# Side-chain changes in a minibinder for a BrnT family toxin

The target is a BrnT family toxin from Sphaerochaeta: MYTWDPEKSKKNKKKHGFSFEDIADVFDDPNLLDWADWEHSTLEETRYQCIGRHGIYLVIMIAYTDRNGVIRIISAREASPREKKAYYEYEEKRR

The starting binder is a 93-residue miniprotein: MTLDEIADILANAFIAAGASEAEIRRVMVGMMIYFEQLGFQRDLAEEKAKRPLGKEEEHRVRMRLKMKQRPIIKPEIQELFKRTMAKIKEKLN

Predicted complex (target, then binder):
């Protein structure tokens, strides 16, 4: 189950060309790379980042939290070239 | 030993090590993340011990474990971290 701020999702679509709903299927990528975001975490809430595919051509970086078994999407953007390289290297090793 | 007594000991140890409040808070966040990861990896290992998992099934298991409504960190450990930070603020003033 996923949740998000509807206003942030709308802003994300305007800025990046996709809403959080459009790219939530990234979490279904078996090659999903995810990690805790130590810099943005607090003692009250752990924040995470992940990189995964949306369709064939898009590699998306998502910032999210996991609270009470619900993934809350905070932001989403196309992965940077460096992030894409890390994802492709990971994907290749899992072949 | 009470949770408050343990928190006091931890606060004194961090201060004796010469760390600032900000440095201690960063370490405590790191420990929180470590305990969360440790619990997740333990649960995943238990699932893998039941049967071999292919890539797609392992992903489904990982997502199921992430979506459970449960604290990975025991509440008393979370409270210990909070009390330790409160005592550090008191002792550094």
């Amino acid at each position: 189950m996923y949740t998000w701020d509807p206003e942030k999702s709308k802003k994300n679509k305007k800025k990046h060309g996709f809403s959080f709903e459009d790219i939530a299927d990234v979490f279904d990528d078996p090659n999903l790379l995810d990690w805790a975001d130590w810099e943005h975490s607090t003692l009250e809430e752990t924040r995470y980042q992940c990189i995964g595919r949306h369709g064939i051509y898009l590699v998306i970086m998502i910032a999210y939290t996991d609270r009470n078994g619900v993934i809350r999407i905070i932001s989403a953007r196309e992965a940077s070239p460096r992030e894409k390289k890390a994802y492709y290297e990971y994907e290749e090793k899992r072949r | 030993m009470t949770l408050d007594e343990i928190a006091d000991i931890l606060a004194n140890a961090f201060i004796a090590a010469g760390a600032s409040e900000a440095e201690i808070r960063r370490v405590m966040v790191g420990m929180m993340i470590y305990f969360e990861q440790l619990g997740f990896q333990r649960d995943l290992a238990e699932e893998k011990a039941k049967r071999p998992l292919g890539k797609e099934e392992e992903h489904r298991v990982r997502m199921r474990l992430k979506m459970k409504q449960r604290p990975i960190i025991k509440p008393e450990i979370q409270e210990l971290f909070k009390r330790t930070m409160a005592k550090i603020k008191e002792k550094l003033n």

The site includes the target's exposed Trp38 and Leu43, a loop from Asp29 to Leu32, and strands bearing Asp34, Tyr48 and Ile71. The binder meets it with its second and third helices. All structures and binding effects described here are computed, not measured.

Every change is made in the binder. Each variant is compared with the reference, the best design up to that point.

## Leucine 3 to arginine and glutamine 37 to glutamate

With these changes in the first and second helices, the modelled interface improves. Neither position holds a steady contact before or after, so the cause is unclear. Elsewhere, binder Arg25 and Phe81 now pack against the target's Leu43, and binder Gln78 hydrogen-bonds to its backbone. Both changes enter the reference.

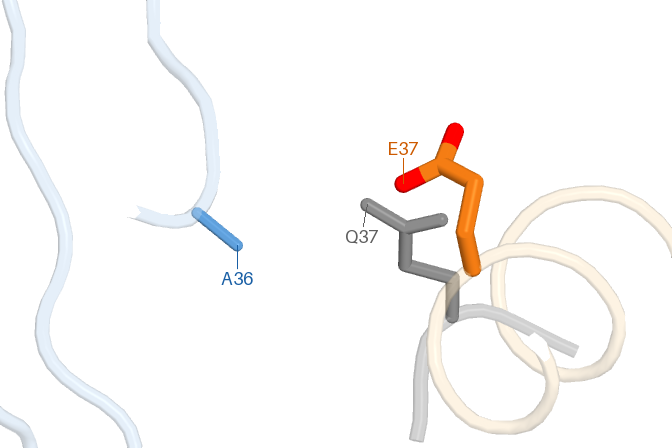
Glutamine 37 to glutamate near target Ala36, with the old side chain gray, the new one orange and the target blue. These views use one predicted model apiece and draw its polar contacts as dashes; only those that persist from model to model count as bonds in the text.

## Glutamine 69 to tryptophan

Predicted affinity is much lower. In the reference, this third-helix glutamine rests against the target's Asn68. With tryptophan, the binder has no reliable placement. The large indole may be hard to accommodate beside this polar loop.

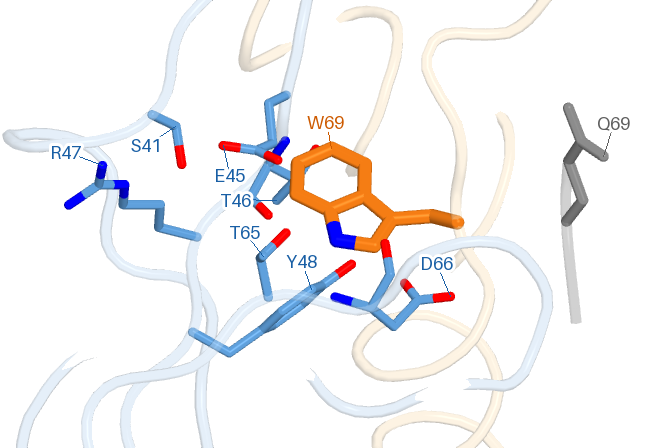
Glutamine 69 to tryptophan in superposition, with target residues including Thr46, Tyr48 and Asp66.

## Glutamine 78 to leucine

This third-helix variant is predicted to bind worse. Leucine still touches the target's Leu43 but cannot reproduce glutamine's hydrogen bond to that residue's backbone. The amide appears to be worth more here than added hydrophobicity.

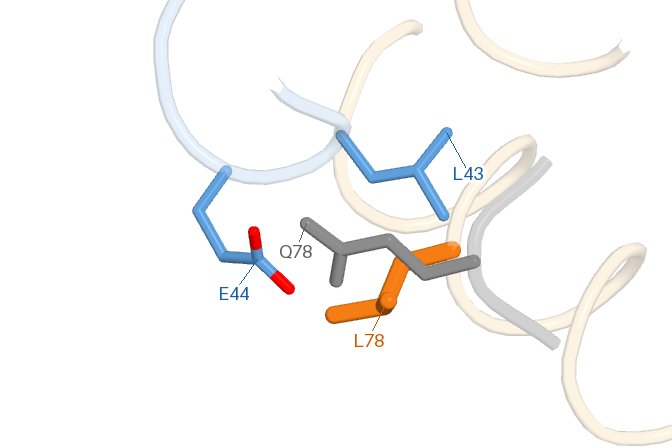
Glutamine 78 to leucine beside target Leu43 and Glu44.

## Glycine 30 to tyrosine and lysine 55 to arginine

The modelled interaction gets much weaker. Binder Gly30 only grazes the target's Trp38, and tyrosine finds no lasting partner. Meanwhile, binder Arg26 loses its backbone hydrogen bond to Trp38, and Val29 loses its packing there.

Binder Arg55 keeps lysine's contacts with target Pro30 and Arg94, but trades a hydrogen bond to Asn31 for one to the backbone of Arg94, whose positive charge lies close. Either change could be responsible.

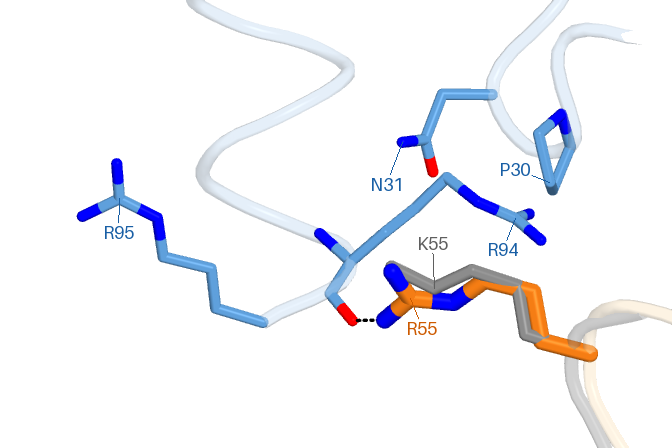
Lysine 55 to arginine with target Pro30, Asn31, Arg94 and Arg95.

## Lysine 55 to leucine

The variant underperforms in silico. Leucine, near the start of the third helix, retains contact with the target's Arg94 but loses the packing against Pro30 and the hydrogen bond to Asn31. Lysine probably suits this spot because it combines a long hydrocarbon stem with a hydrogen-bonding tip.

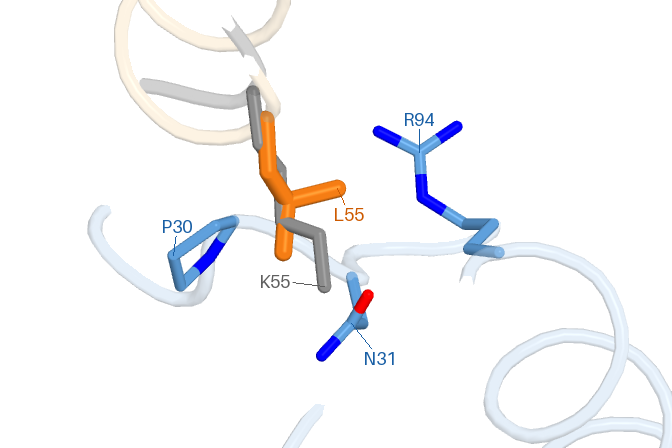
Lysine 55 to leucine with target Pro30, Asn31 and Arg94.

## Methionine 63 to phenylalanine and methionine 67 to glycine

The modelled interface deteriorates sharply, leaving the binding arrangement uncertain. In the reference, binder Met63 lies against the target's Phe27, and Met67 against Gly69 and Ile71. Phenylalanine is less adaptable than methionine, while glycine removes a side chain and tends to destabilize helices. Their effects cannot be separated here.

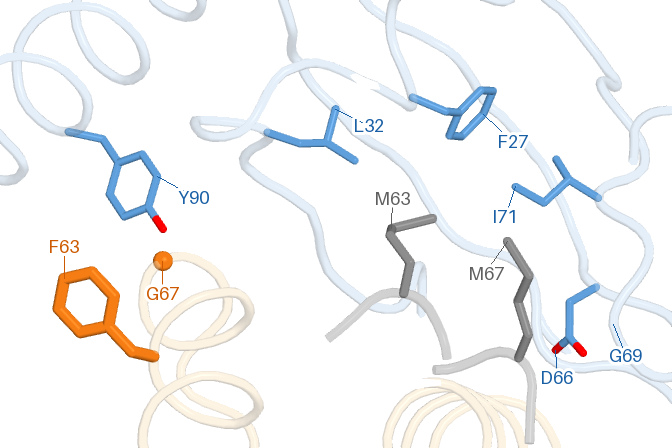
Methionine 63 to phenylalanine and methionine 67 to glycine in superposition, with target residues including Phe27, Gly69 and Ile71.

## Methionine 32 to leucine and glutamine 69 to lysine

Together, these changes give lower predicted affinity. Both binder positions keep their partners, 32 touching the target's Leu43 and 69 touching Asn68. Binder Arg25 does come away from Leu43, which may contribute, but the contacts do not show which change is at fault.

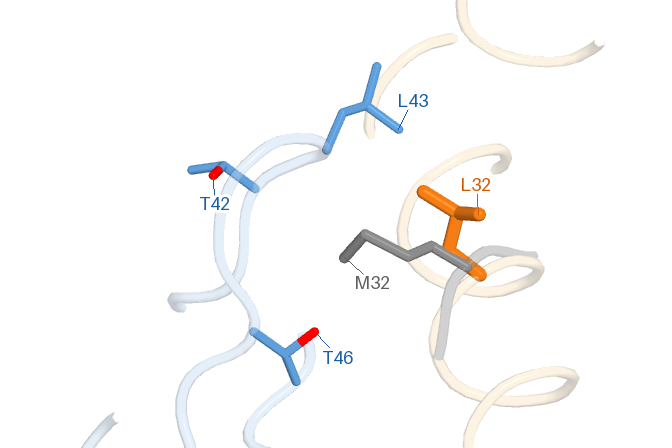
Methionine 32 to leucine near target Thr42, Leu43 and Thr46.

## Isoleucine 33 to tyrosine and glutamate 36 to glutamine

This pair in the second helix is predicted to bind far worse, and no dependable complex emerges. Binder Ile33 had packed against the target's Ala36 and Trp38, while Glu36 had hydrogen-bonded to Thr46. Tyrosine may crowd that nonpolar contact, and neutral glutamine may accept the hydrogen bond less well.

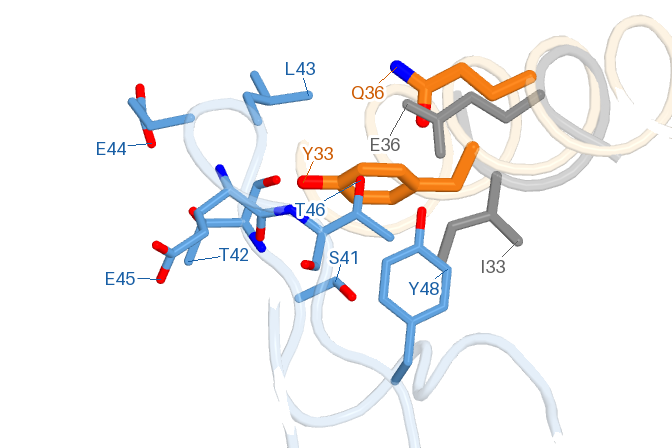
Isoleucine 33 to tyrosine and glutamate 36 to glutamine in superposition, with target Ser41 through Thr46 and Tyr48.

## Valine 29 to alanine and glycine 30 to isoleucine

The variant underperforms badly in silico. Binder Val29 touches the target's Trp38, Ser41, Thr42 and Leu43, whereas alanine reaches only Thr42 and Leu43. Ile30 now meets Trp38, and binder Arg25 gains a salt bridge to target Glu44, but neither compensates.

As in the variant with tyrosine at 30, binder Arg26 loses its backbone hydrogen bond to Trp38. Bulk at 30 may hold the helix away, although neither variant isolates that effect.

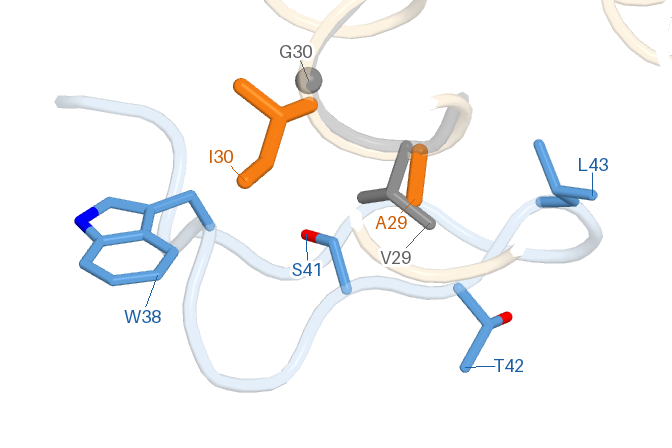
Valine 29 to alanine and glycine 30 to isoleucine with target Trp38, Ser41, Thr42 and Leu43.

## Arginine 25 to glutamine and glutamate 36 to aspartate

The modelled interaction gets weaker. Binder position 25 no longer leans on the target's Leu43, and position 36 loses its hydrogen bond to Thr46. Both replacements shorten a second-helix side chain. Since aspartate keeps the negative charge yet loses the contact, reach seems to matter at 36, though either loss could explain the result.

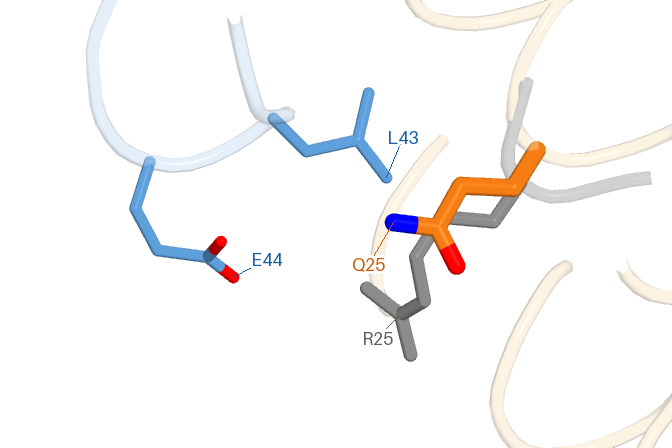
Arginine 25 to glutamine near target Leu43 and Glu44.

## Histidine 59 to arginine

Predicted affinity is far lower. This third-helix histidine nestles against the target's Asp28, Asp29, Pro30 and Leu32, hydrogen-bonding to the backbone of Phe27 and Asp29. Arginine forms a salt bridge with Asp28 and shifts a backbone bond from Asp29 to Asp28, but loses Leu32. Binder Lys55 and Glu56 also lose touch with Pro30. The compact ring's fit apparently matters more than a new charge pair.

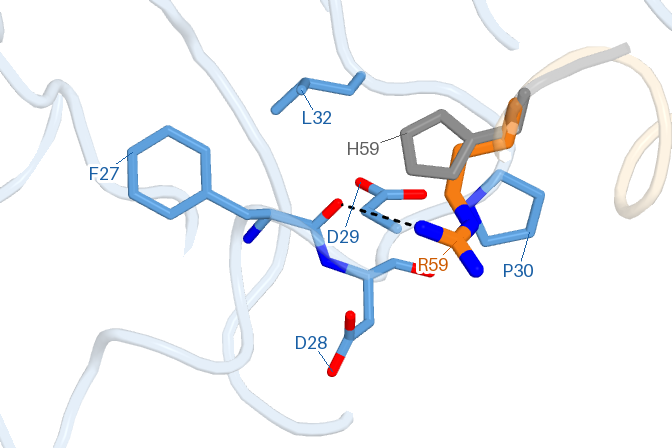
Histidine 59 to arginine with target Phe27, Asp28, Asp29, Pro30 and Leu32.

## Isoleucine 33 to phenylalanine

With this single change, the modelled interface deteriorates severely. Isoleucine's packing against the target's Ala36 and Trp38 gives way to a complex whose geometry is in doubt. The earlier tyrosine variant fared similarly, suggesting that this space suits a branched aliphatic side chain better than an aromatic ring.

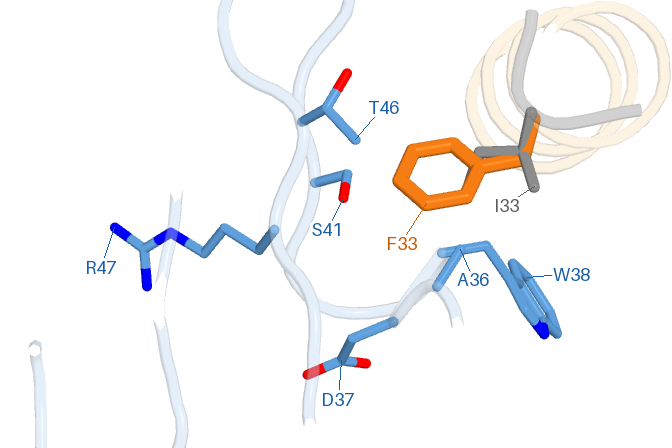
Isoleucine 33 to phenylalanine with target residues including Ala36 and Trp38.

## Methionine 67 to phenylalanine

The variant is predicted to bind much worse, and its position on the target becomes uncertain. Methionine can bend to follow the surface at the target's Gly69 and Ile71, which a rigid ring may be unable to do. Hydrophobicity alone does not seem to suffice.

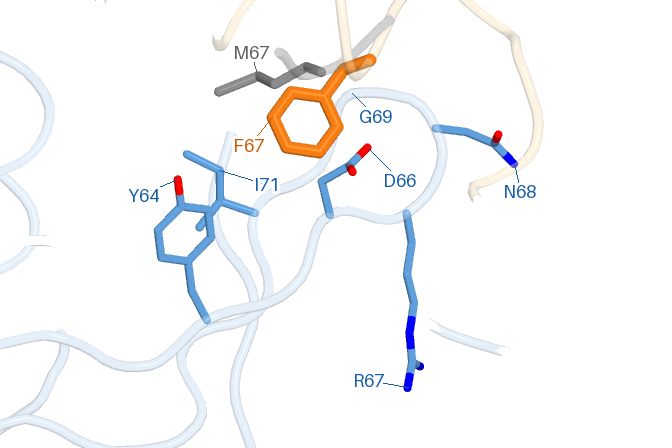
Methionine 67 to phenylalanine in superposition, with target residues including Asn68, Gly69 and Ile71.

## Arginine 26 to asparagine and isoleucine 77 to valine

The modelled interaction becomes far weaker, with no convincing docking arrangement. In the reference, binder Arg26 lies along the target's Trp38 and hydrogen-bonds to the backbone of Trp38, Glu39 and Ser41. Binder Ile77 merely brushes Leu43. The short asparagine is therefore the likelier cause, although valine may contribute.

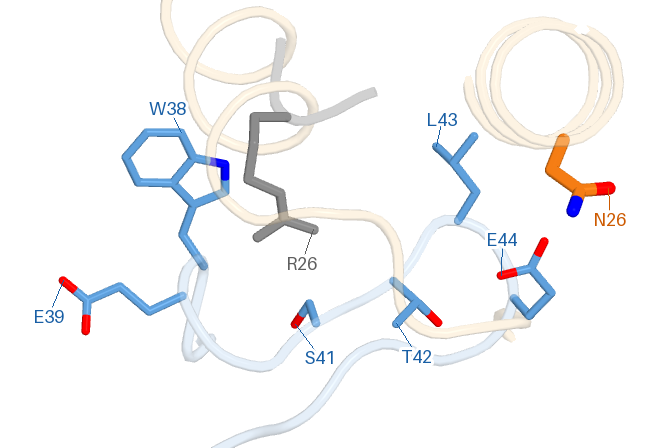
Arginine 26 to asparagine in superposition, with target residues including Trp38, Glu39 and Ser41.

## Arginine 26 to glutamate

This charge reversal strongly underperforms in silico, and the complex cannot be placed with confidence. Arginine can donate hydrogen bonds to backbone carbonyls around the target's Trp38. Glutamate cannot, and it brings negative charge toward an acidic stretch. Together with the asparagine variant, this suggests a need for a long hydrogen-bond donor.

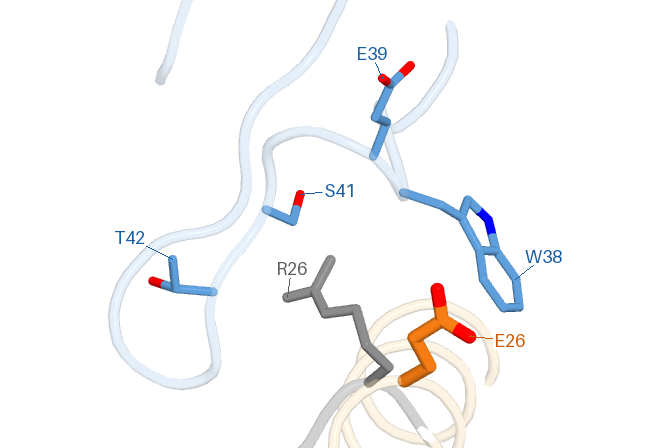
Arginine 26 to glutamate with target Trp38, Glu39, Ser41 and Thr42.

## Proline 71 to lysine

Predicted affinity is higher. Proline has no steady contact, whereas lysine packs against the target's Asn68. Binder Arg70 gains a salt bridge to target Asp34, and binder Arg25 gains one to Glu44. Binder Glu36 switches its hydrogen bond from Thr46 to Tyr48, while Glu56 leaves Pro30.

Proline lacks the amide hydrogen needed for regular helical bonding, so replacing it may let the third helix settle more favorably. This variant becomes the reference.

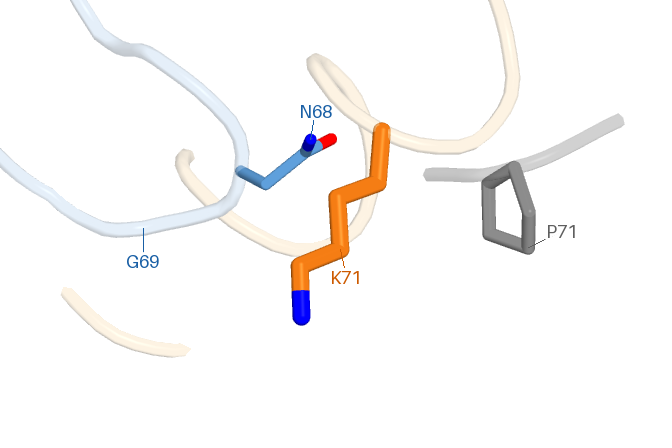
Proline 71 to lysine in superposition, with target Asn68 and Gly69.

## The resulting design

The best design carries leucine 3 to arginine, glutamine 37 to glutamate and proline 71 to lysine. It is predicted to bind far better than the starting binder, and its interface is modelled with confidence.

Its sequence is: MTRDEIADILANAFIAAGASEAEIRRVMVGMMIYFEELGFQRDLAEEKAKRPLGKEEEHRVRMRLKMKQRKIIKPEIQELFKRTMAKIKEKLN

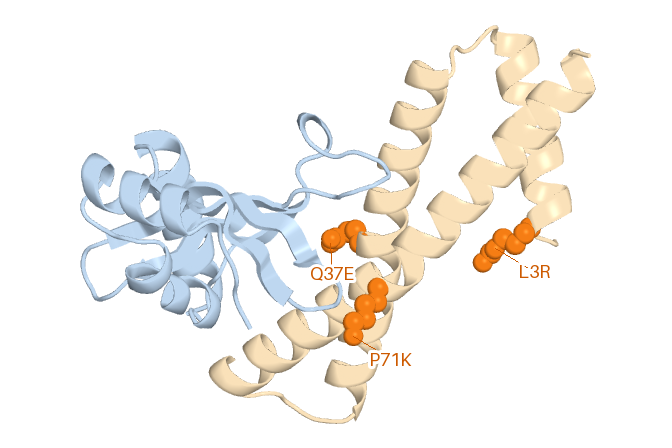
The final complex, with the target pale blue, the binder pale orange and the changed side chains as orange spheres.

## What the target wants from a binder

Around the target's Trp38 and Leu43, the predictions favor arginine at binder position 26 to bond with exposed backbone, and compact aliphatic side chains at 29 and 33. They also favor glutamine at 78 for Leu43's backbone. Less certainly, they support glycine at 30 and the reach of Arg25 and Glu36.

At the target's Pro30 loop, they favor histidine at binder position 59 and lysine at 55. Near the target's Asn68 and Ile71, they favor flexible methionine at 67 and lysine over proline at 71. In the final model, binder Lys66 and Arg70 pair with the target's Asp34, Arg70 also with Asp66, and binder Glu58 with Arg94, though these positions were never varied.

The predictions argue against aromatic rings at binder positions 33, 67 and 69, leucine in place of the hydrogen-bonding residues at 55 and 78, and negative charge at 26. They also caution against adding a salt bridge at the expense of a close existing fit.